The target is an opine dehydrogenase domain-containing protein from Eubacteriales.

Target sequence: MEHVLCACTMFGEQAGSDTLEHYFVSTGFIDLLPLALEIAGELGLGNEEMIEAICKVADKCSIYPPIINRGAWFTKVYKEKLLEARADILVYKKCRR

Starting nanobody (VHH), with both chains numbered sequentially: QWQLVESGGGLVQAGGSLRLSCTASGFTYDIKLMGWYRQTAGNEREWVALIFDVGNAVYADSVKGRFTISRDNAKNTVYLQMNSLKPEDTAVYYCTAYTFDSSGNLIQYWGQGTPVTVSS

All structures and binding effects described here were predicted by computation, and none was measured experimentally.

In the F100→T design, predicted binding was far weaker than in the starting nanobody, the initial incumbent. F100, in the binder's CDR3, had rested against target L20, G46 and N47, and with threonine the complex could not be modelled reliably. The small, branched side chain probably could not cover the surface that the ring had occupied.

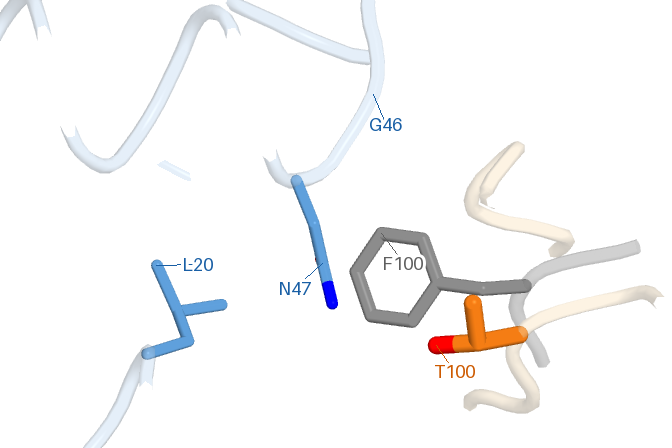
F100→T beside target L20, G46 and N47, with the old side chain in gray, the new one in orange and target residues in blue. Only one of the repeated predictions is pictured each time, with dashes for its possible hydrogen bonds; the text follows the consensus of the predictions, so the two can differ.

For L50→F, in CDR2, binding was expected to be on par with the incumbent's. Leucine had touched target P34, and phenylalanine kept that contact while reaching L37 on the same helix. Binder V58, however, lost its contact with target D31. The larger hydrophobic group appeared to fit without net benefit, and L50 was retained.

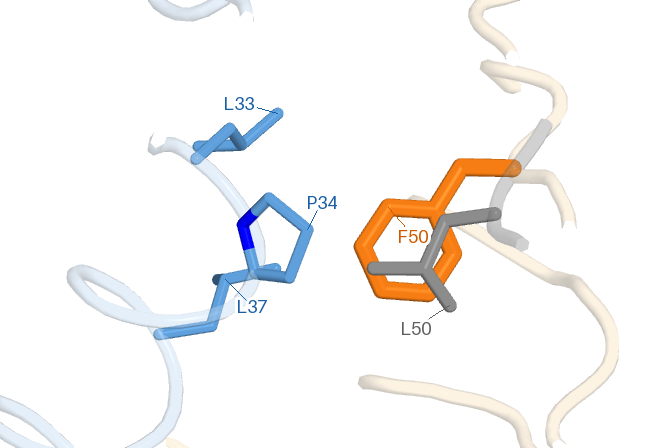
L50→F with target L33, P34 and L37.

Given V58→E, also in CDR2, the nanobody was predicted to bind far worse. Valine had packed against target I30, D31 and P34, whereas the mutant had no dependable placement. Glutamate would bring a negative charge to a largely nonpolar patch beside an aspartate, which may explain the loss.

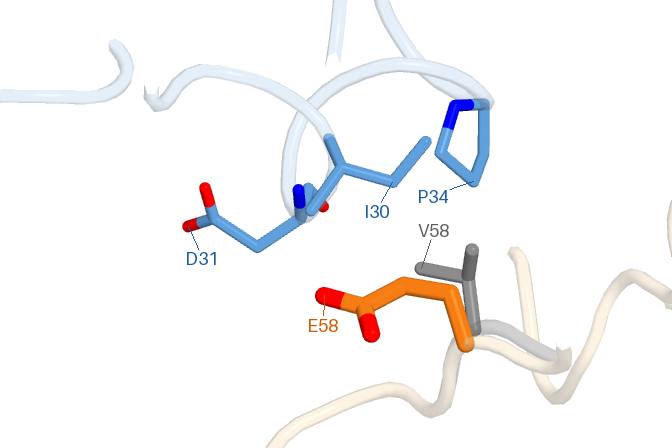
V58→E laid onto the earlier design's pose, with target I30, D31 and P34.

In the N105→R design, the modelled association was far stronger, and this became the incumbent. The CDR3 asparagine had only grazed target G46, and arginine made similarly light contact along the target's G44, L45 and G46 loop. The neighbouring binder residue, L106, gained a main-chain hydrogen bond to the backbone of target L45, while binder V58 lost contact with target D31. The benefit may have come from better seating of CDR3 against the loop more than from arginine's own contacts.

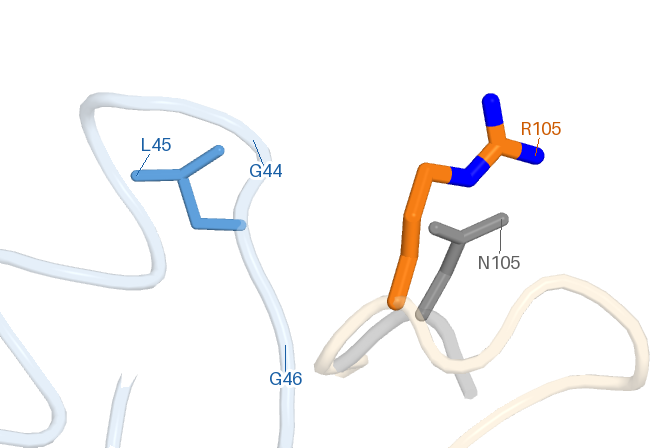
N105→R alongside target G44, L45 and G46.

For L106→M, in CDR3, expected binding was weaker than the incumbent's. Both side chains packed against target L37, but the backbone hydrogen bond to target L45 disappeared with methionine. Target L20 also exchanged its contact with binder F100 for one with binder F52. Branched leucine may have held the main chain in place better than the more flexible methionine.

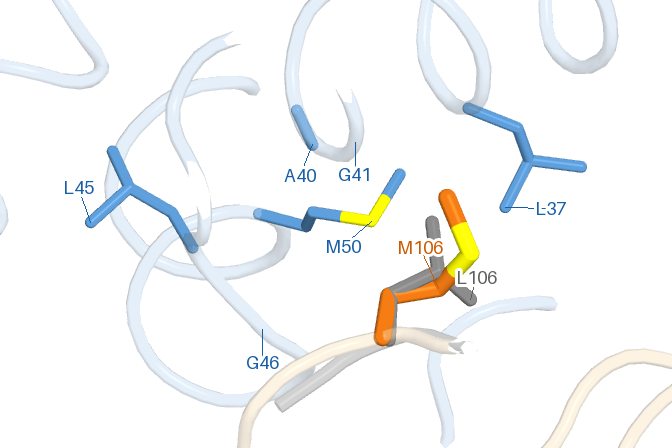
L106→M among target L37, A40, G41, L45, G46 and M50.

With D53→R in CDR2, the nanobody was predicted to bind much as before. Aspartate had lain near the like-charged target D18, and arginine removed that repulsion but formed no persistent contact of its own. The repulsion therefore seemed to cost little, and the mutation was not kept.

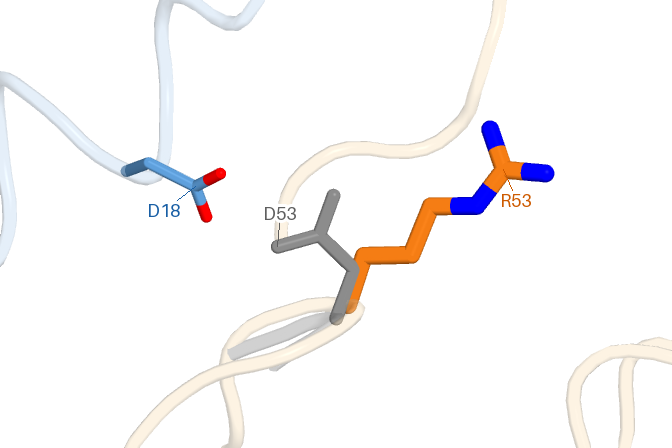
D53→R with target D18.

In the V58→I design, computed binding was stronger than in the incumbent, and the mutation was carried forward. Valine at this CDR2 position had by then been packing only on target I30, whereas isoleucine also reached target L33 and P34. One extra carbon probably filled the nonpolar patch more completely, consistent with the poor result for glutamate.

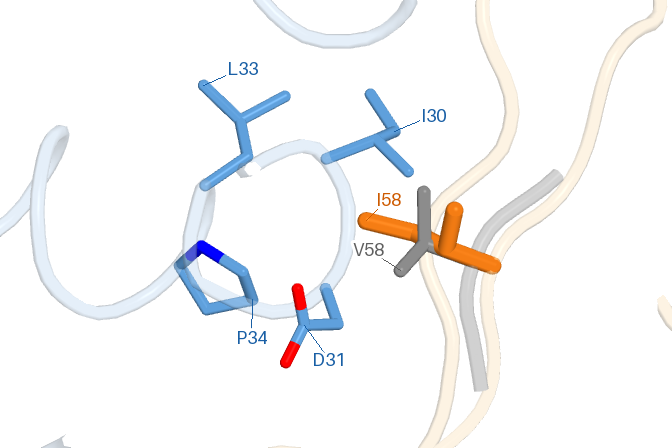
V58→I with target I30, D31, L33 and P34.

For K32→P in CDR1 together with F52→N in CDR2, binding was expected to roughly match the incumbent's. K32 had brushed target S17, and F52 had packed against target E21, I30 and L33. The mutant docked differently, with P32 against target A87 and N52 just reaching target L83 and R86. Because the tie involved another binding arrangement, it did not show that F52 was dispensable at the original site. Neither mutation was kept.

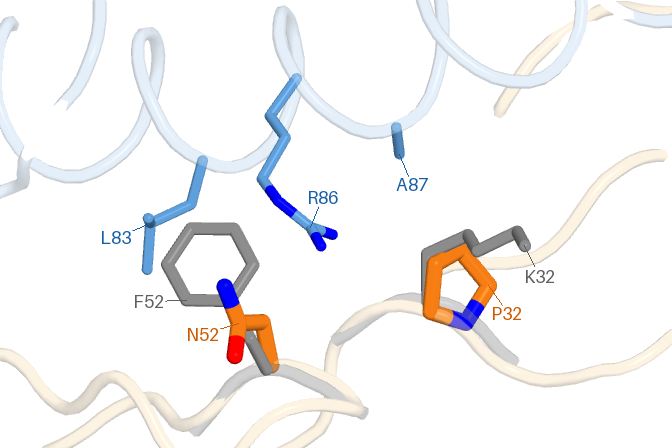
K32→P and F52→N with target L83, R86 and A87, the old binder laid onto the new pose.

Given F52→Y, the nanobody was predicted to bind far worse. The CDR2 phenylalanine had lain against target E21, I30 and L33, and no convincing complex emerged with tyrosine. The only chemical difference was a hydroxyl group, suggesting that this site lacked either the room or a suitable partner for a polar atom at the ring's tip.

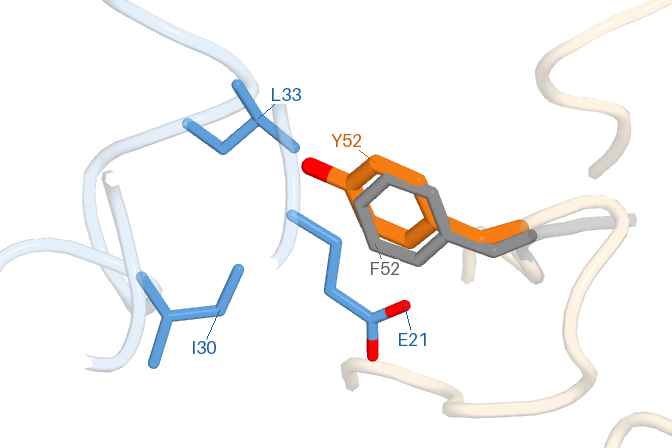
F52→Y laid onto the earlier design's pose, with target E21, I30 and L33.

In the design combining Y98→V and F100→I, modelled binding was far weaker than in the incumbent. These CDR3 rings had contacted the target at L37 and at G46 and N47, respectively, and without them the nanobody's position was uncertain. Shorter, branched side chains may have lacked the necessary reach despite being hydrophobic, although the two effects could not be separated.

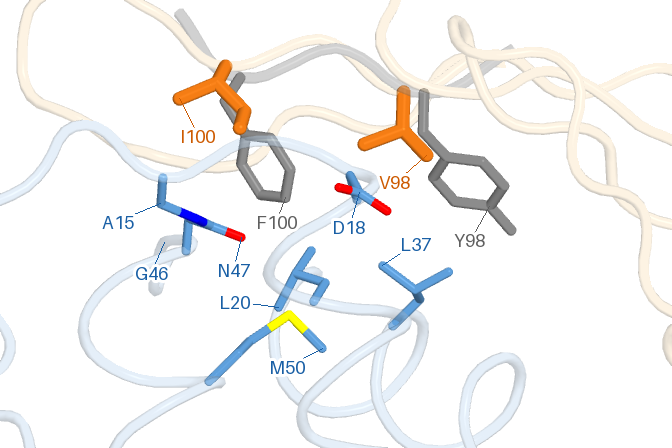
Y98→V and F100→I with target residues including L20, L37, G46 and N47.

For F100→R, expected binding fell far below the incumbent's. The ring's packing on target G46 and N47 gave way to a complex with no well-defined geometry. Arginine has ample length, so its flexibility and charge were probably poor substitutes for a rigid, nonpolar face in this part of CDR3.

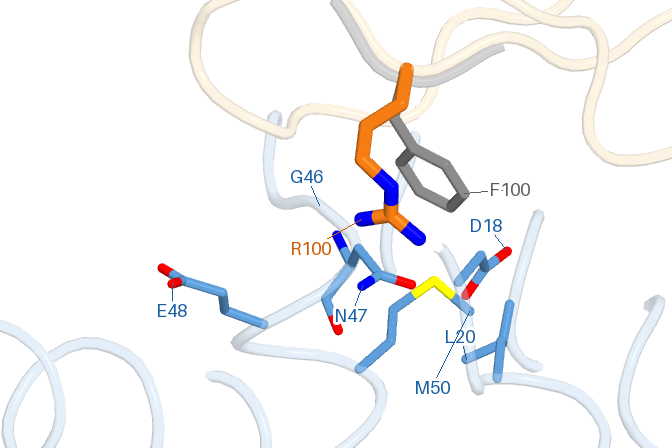
F100→R laid onto the earlier design's pose, with target residues including L20, G46 and N47.

When F100→T was applied to the incumbent carrying I58 and R105, the nanobody was again predicted to bind far worse. Phenylalanine had covered target G46 and N47, and threonine once more left the docking unresolved. The gains elsewhere apparently could not offset removal of this ring.

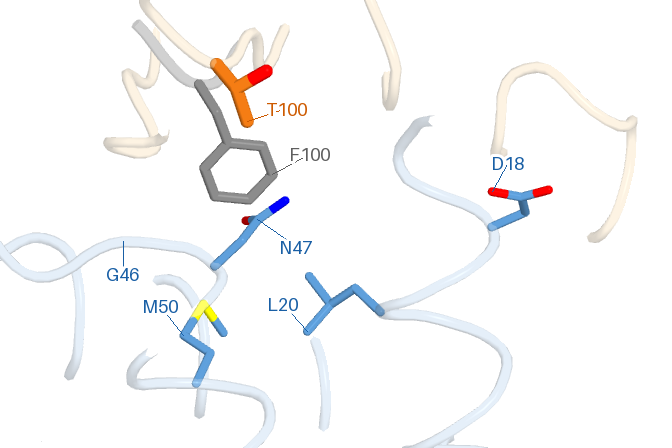
F100→T with target D18, L20, G46, N47 and M50.

In the F52→R design, the computed interaction was far weaker than in the incumbent. In place of the CDR2 ring's packing on target E21, I30 and L33, there was no trustworthy bound arrangement. Any attraction to the glutamate was presumably outweighed by placing a charge beside two hydrophobic residues.

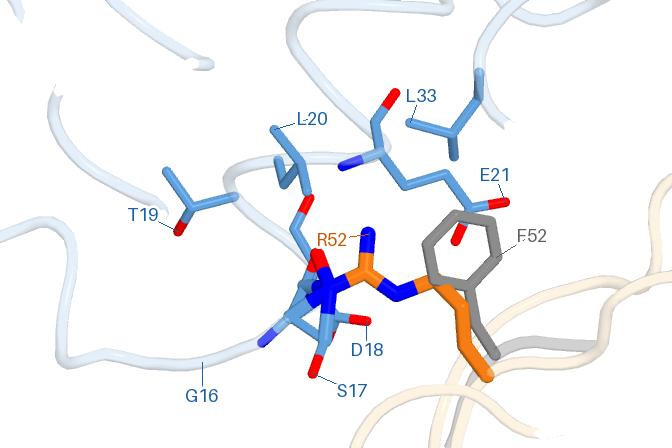
F52→R with target residues including D18, L20, E21 and L33.

For Y98→I paired with L106→F, both in CDR3, binding was expected to be far weaker than the incumbent's. Both original residues had packed against target L37, which I98 now scarcely reached. F106 spread across target L37, A40, G41 and M50 but lost the backbone hydrogen bond to target L45, and binder F100 lost contact with target G46. The bulkier residue may have displaced CDR3 despite its wider packing, though neither mutation was tested alone.

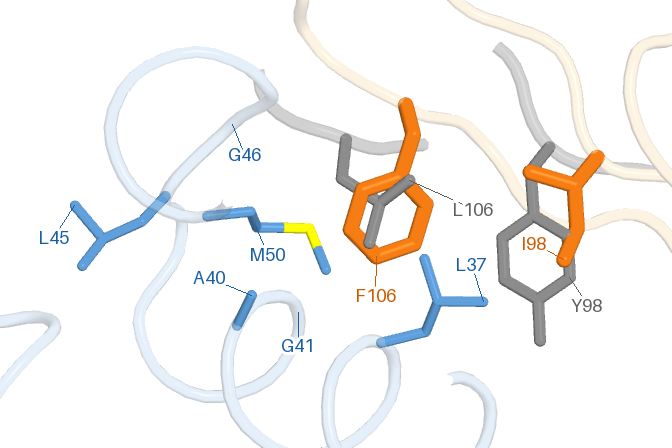
Y98→I and L106→F with target L37, A40, G41, L45, G46 and M50.

Given F100→Y and R105→I in CDR3, the nanobody was predicted to bind far worse. F100 had packed on target G46 and N47, and R105 had skimmed target G44, L45 and G46. The double mutant could not be placed with confidence. Either the added hydroxyl or the loss of arginine could have disturbed the fit along this stretch.

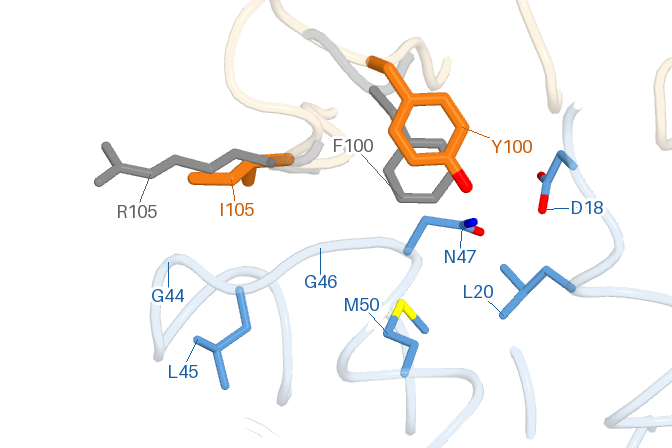
F100→Y and R105→I laid onto the earlier design's pose, with target residues including G44, L45, G46 and N47.

In the G104→K design, modelled binding was far weaker than in the incumbent. The CDR3 glycine had formed a main-chain hydrogen bond with the backbone of target N47, whereas lysine made only glancing contact with target G46 and N47. Glycine can adopt conformations unfavorable to other residues, and the bond may have depended on one.

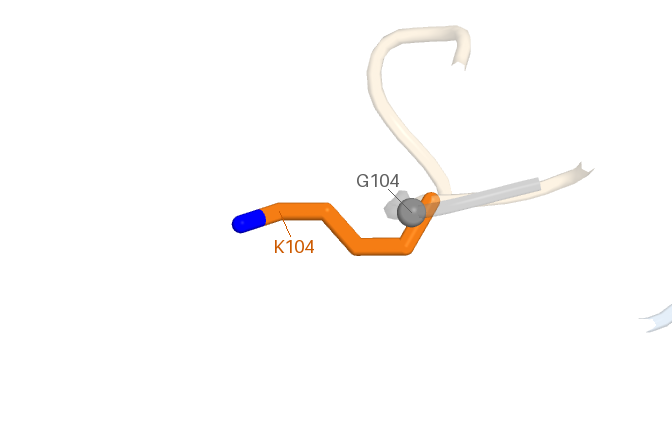
G104→K, with no target residue close enough to be drawn.

For V54→S with N56→S, both in CDR2, expected binding was stronger, and the pair was adopted. V54 had hardly reached target E21, while N56 had both packed against it and hydrogen-bonded to it. Each serine now formed a hydrogen bond to that glutamate. In addition, binder K32 settled against target S17, and binder R105 bonded to the backbone of target G44. Two small hydroxyl donors plausibly suited the carboxylate, but neither mutation could be credited individually.

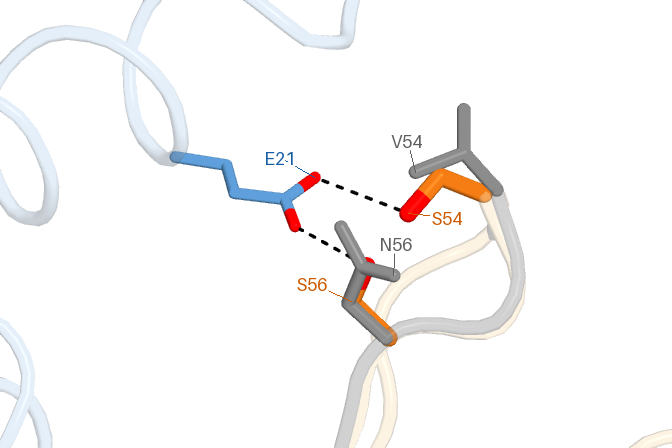
V54→S and N56→S with target E21.

With F52→S in CDR2 and R105→E in CDR3, the nanobody was predicted to bind far worse. F52 had covered target E21, I30 and L33, and R105 had packed on target G44 and bonded to its backbone. No credible complex was obtained for the mutant. Serine offers little packing surface and glutamate cannot donate a hydrogen bond to a backbone carbonyl, so either could have contributed.

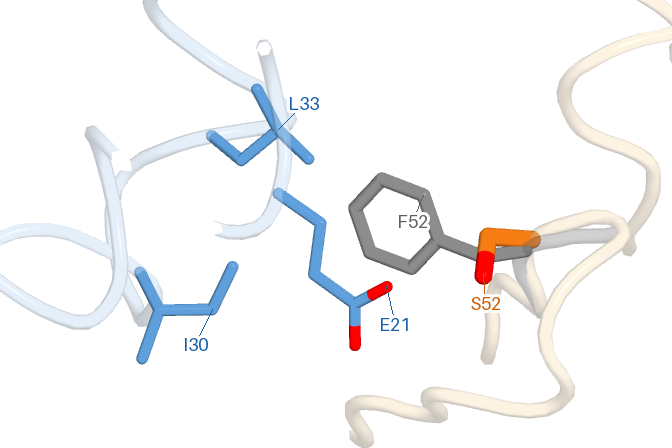
F52→S laid onto the earlier design's pose, with target E21, I30 and L33.

In the design with F100→Y alone, computed binding was weaker than in the incumbent. Tyrosine kept the packing on target G46 and N47 and added a hydrogen bond to N47, but lost contact with target L20. The bonds from binder G104 to target N47 and from binder R105 to target G44 also disappeared. Accommodating the hydroxyl probably shifted CDR3 at a cost greater than the new bond repaid.

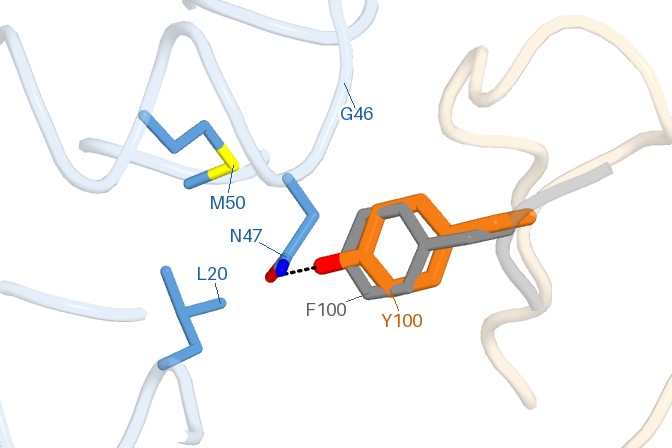
F100→Y with target L20, G46, N47 and M50.

The best design overall carried V54→S, N56→S, V58→I and N105→R. It was predicted to bind far better than the starting nanobody, and its interface was modelled with confidence.

Final sequence: QWQLVESGGGLVQAGGSLRLSCTASGFTYDIKLMGWYRQTAGNEREWVALIFDSGSAIYADSVKGRFTISRDNAKNTVYLQMNSLKPEDTAVYYCTAYTFDSSGRLIQYWGQGTPVTVSS

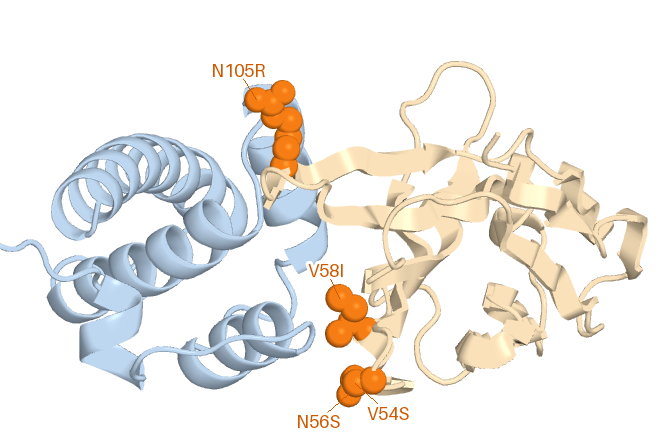
The whole final complex, with the target in pale blue, the binder in pale orange and side chains that differ from the start as orange spheres.

Taken together, the predictions favored a hydrophobic interface with well-placed hydrogen bonds. Phenylalanine was preferred at binder position 52, against target E21, I30 and L33, and at position 100, against target L20, G46 and N47. Binder W47, L50, I58, Y98 and L106 covered the target helix bearing L33, P34 and L37, with isoleucine preferred to valine at 58 and phenylalanine tolerated at 50. Serines at binder positions 54 and 56 were favored as a pair beside target E21. In CDR3, G104, R105 and L106 bonded to the target backbone at N47, G44 and L45, respectively.

At this site, the predictions argued against replacing either phenylalanine, even with tyrosine, and against glutamate at binder position 58, lysine at 104 or methionine at 106. Designs that gained contacts while giving up CDR3's hydrogen bonds to the target backbone were consistently predicted to bind worse.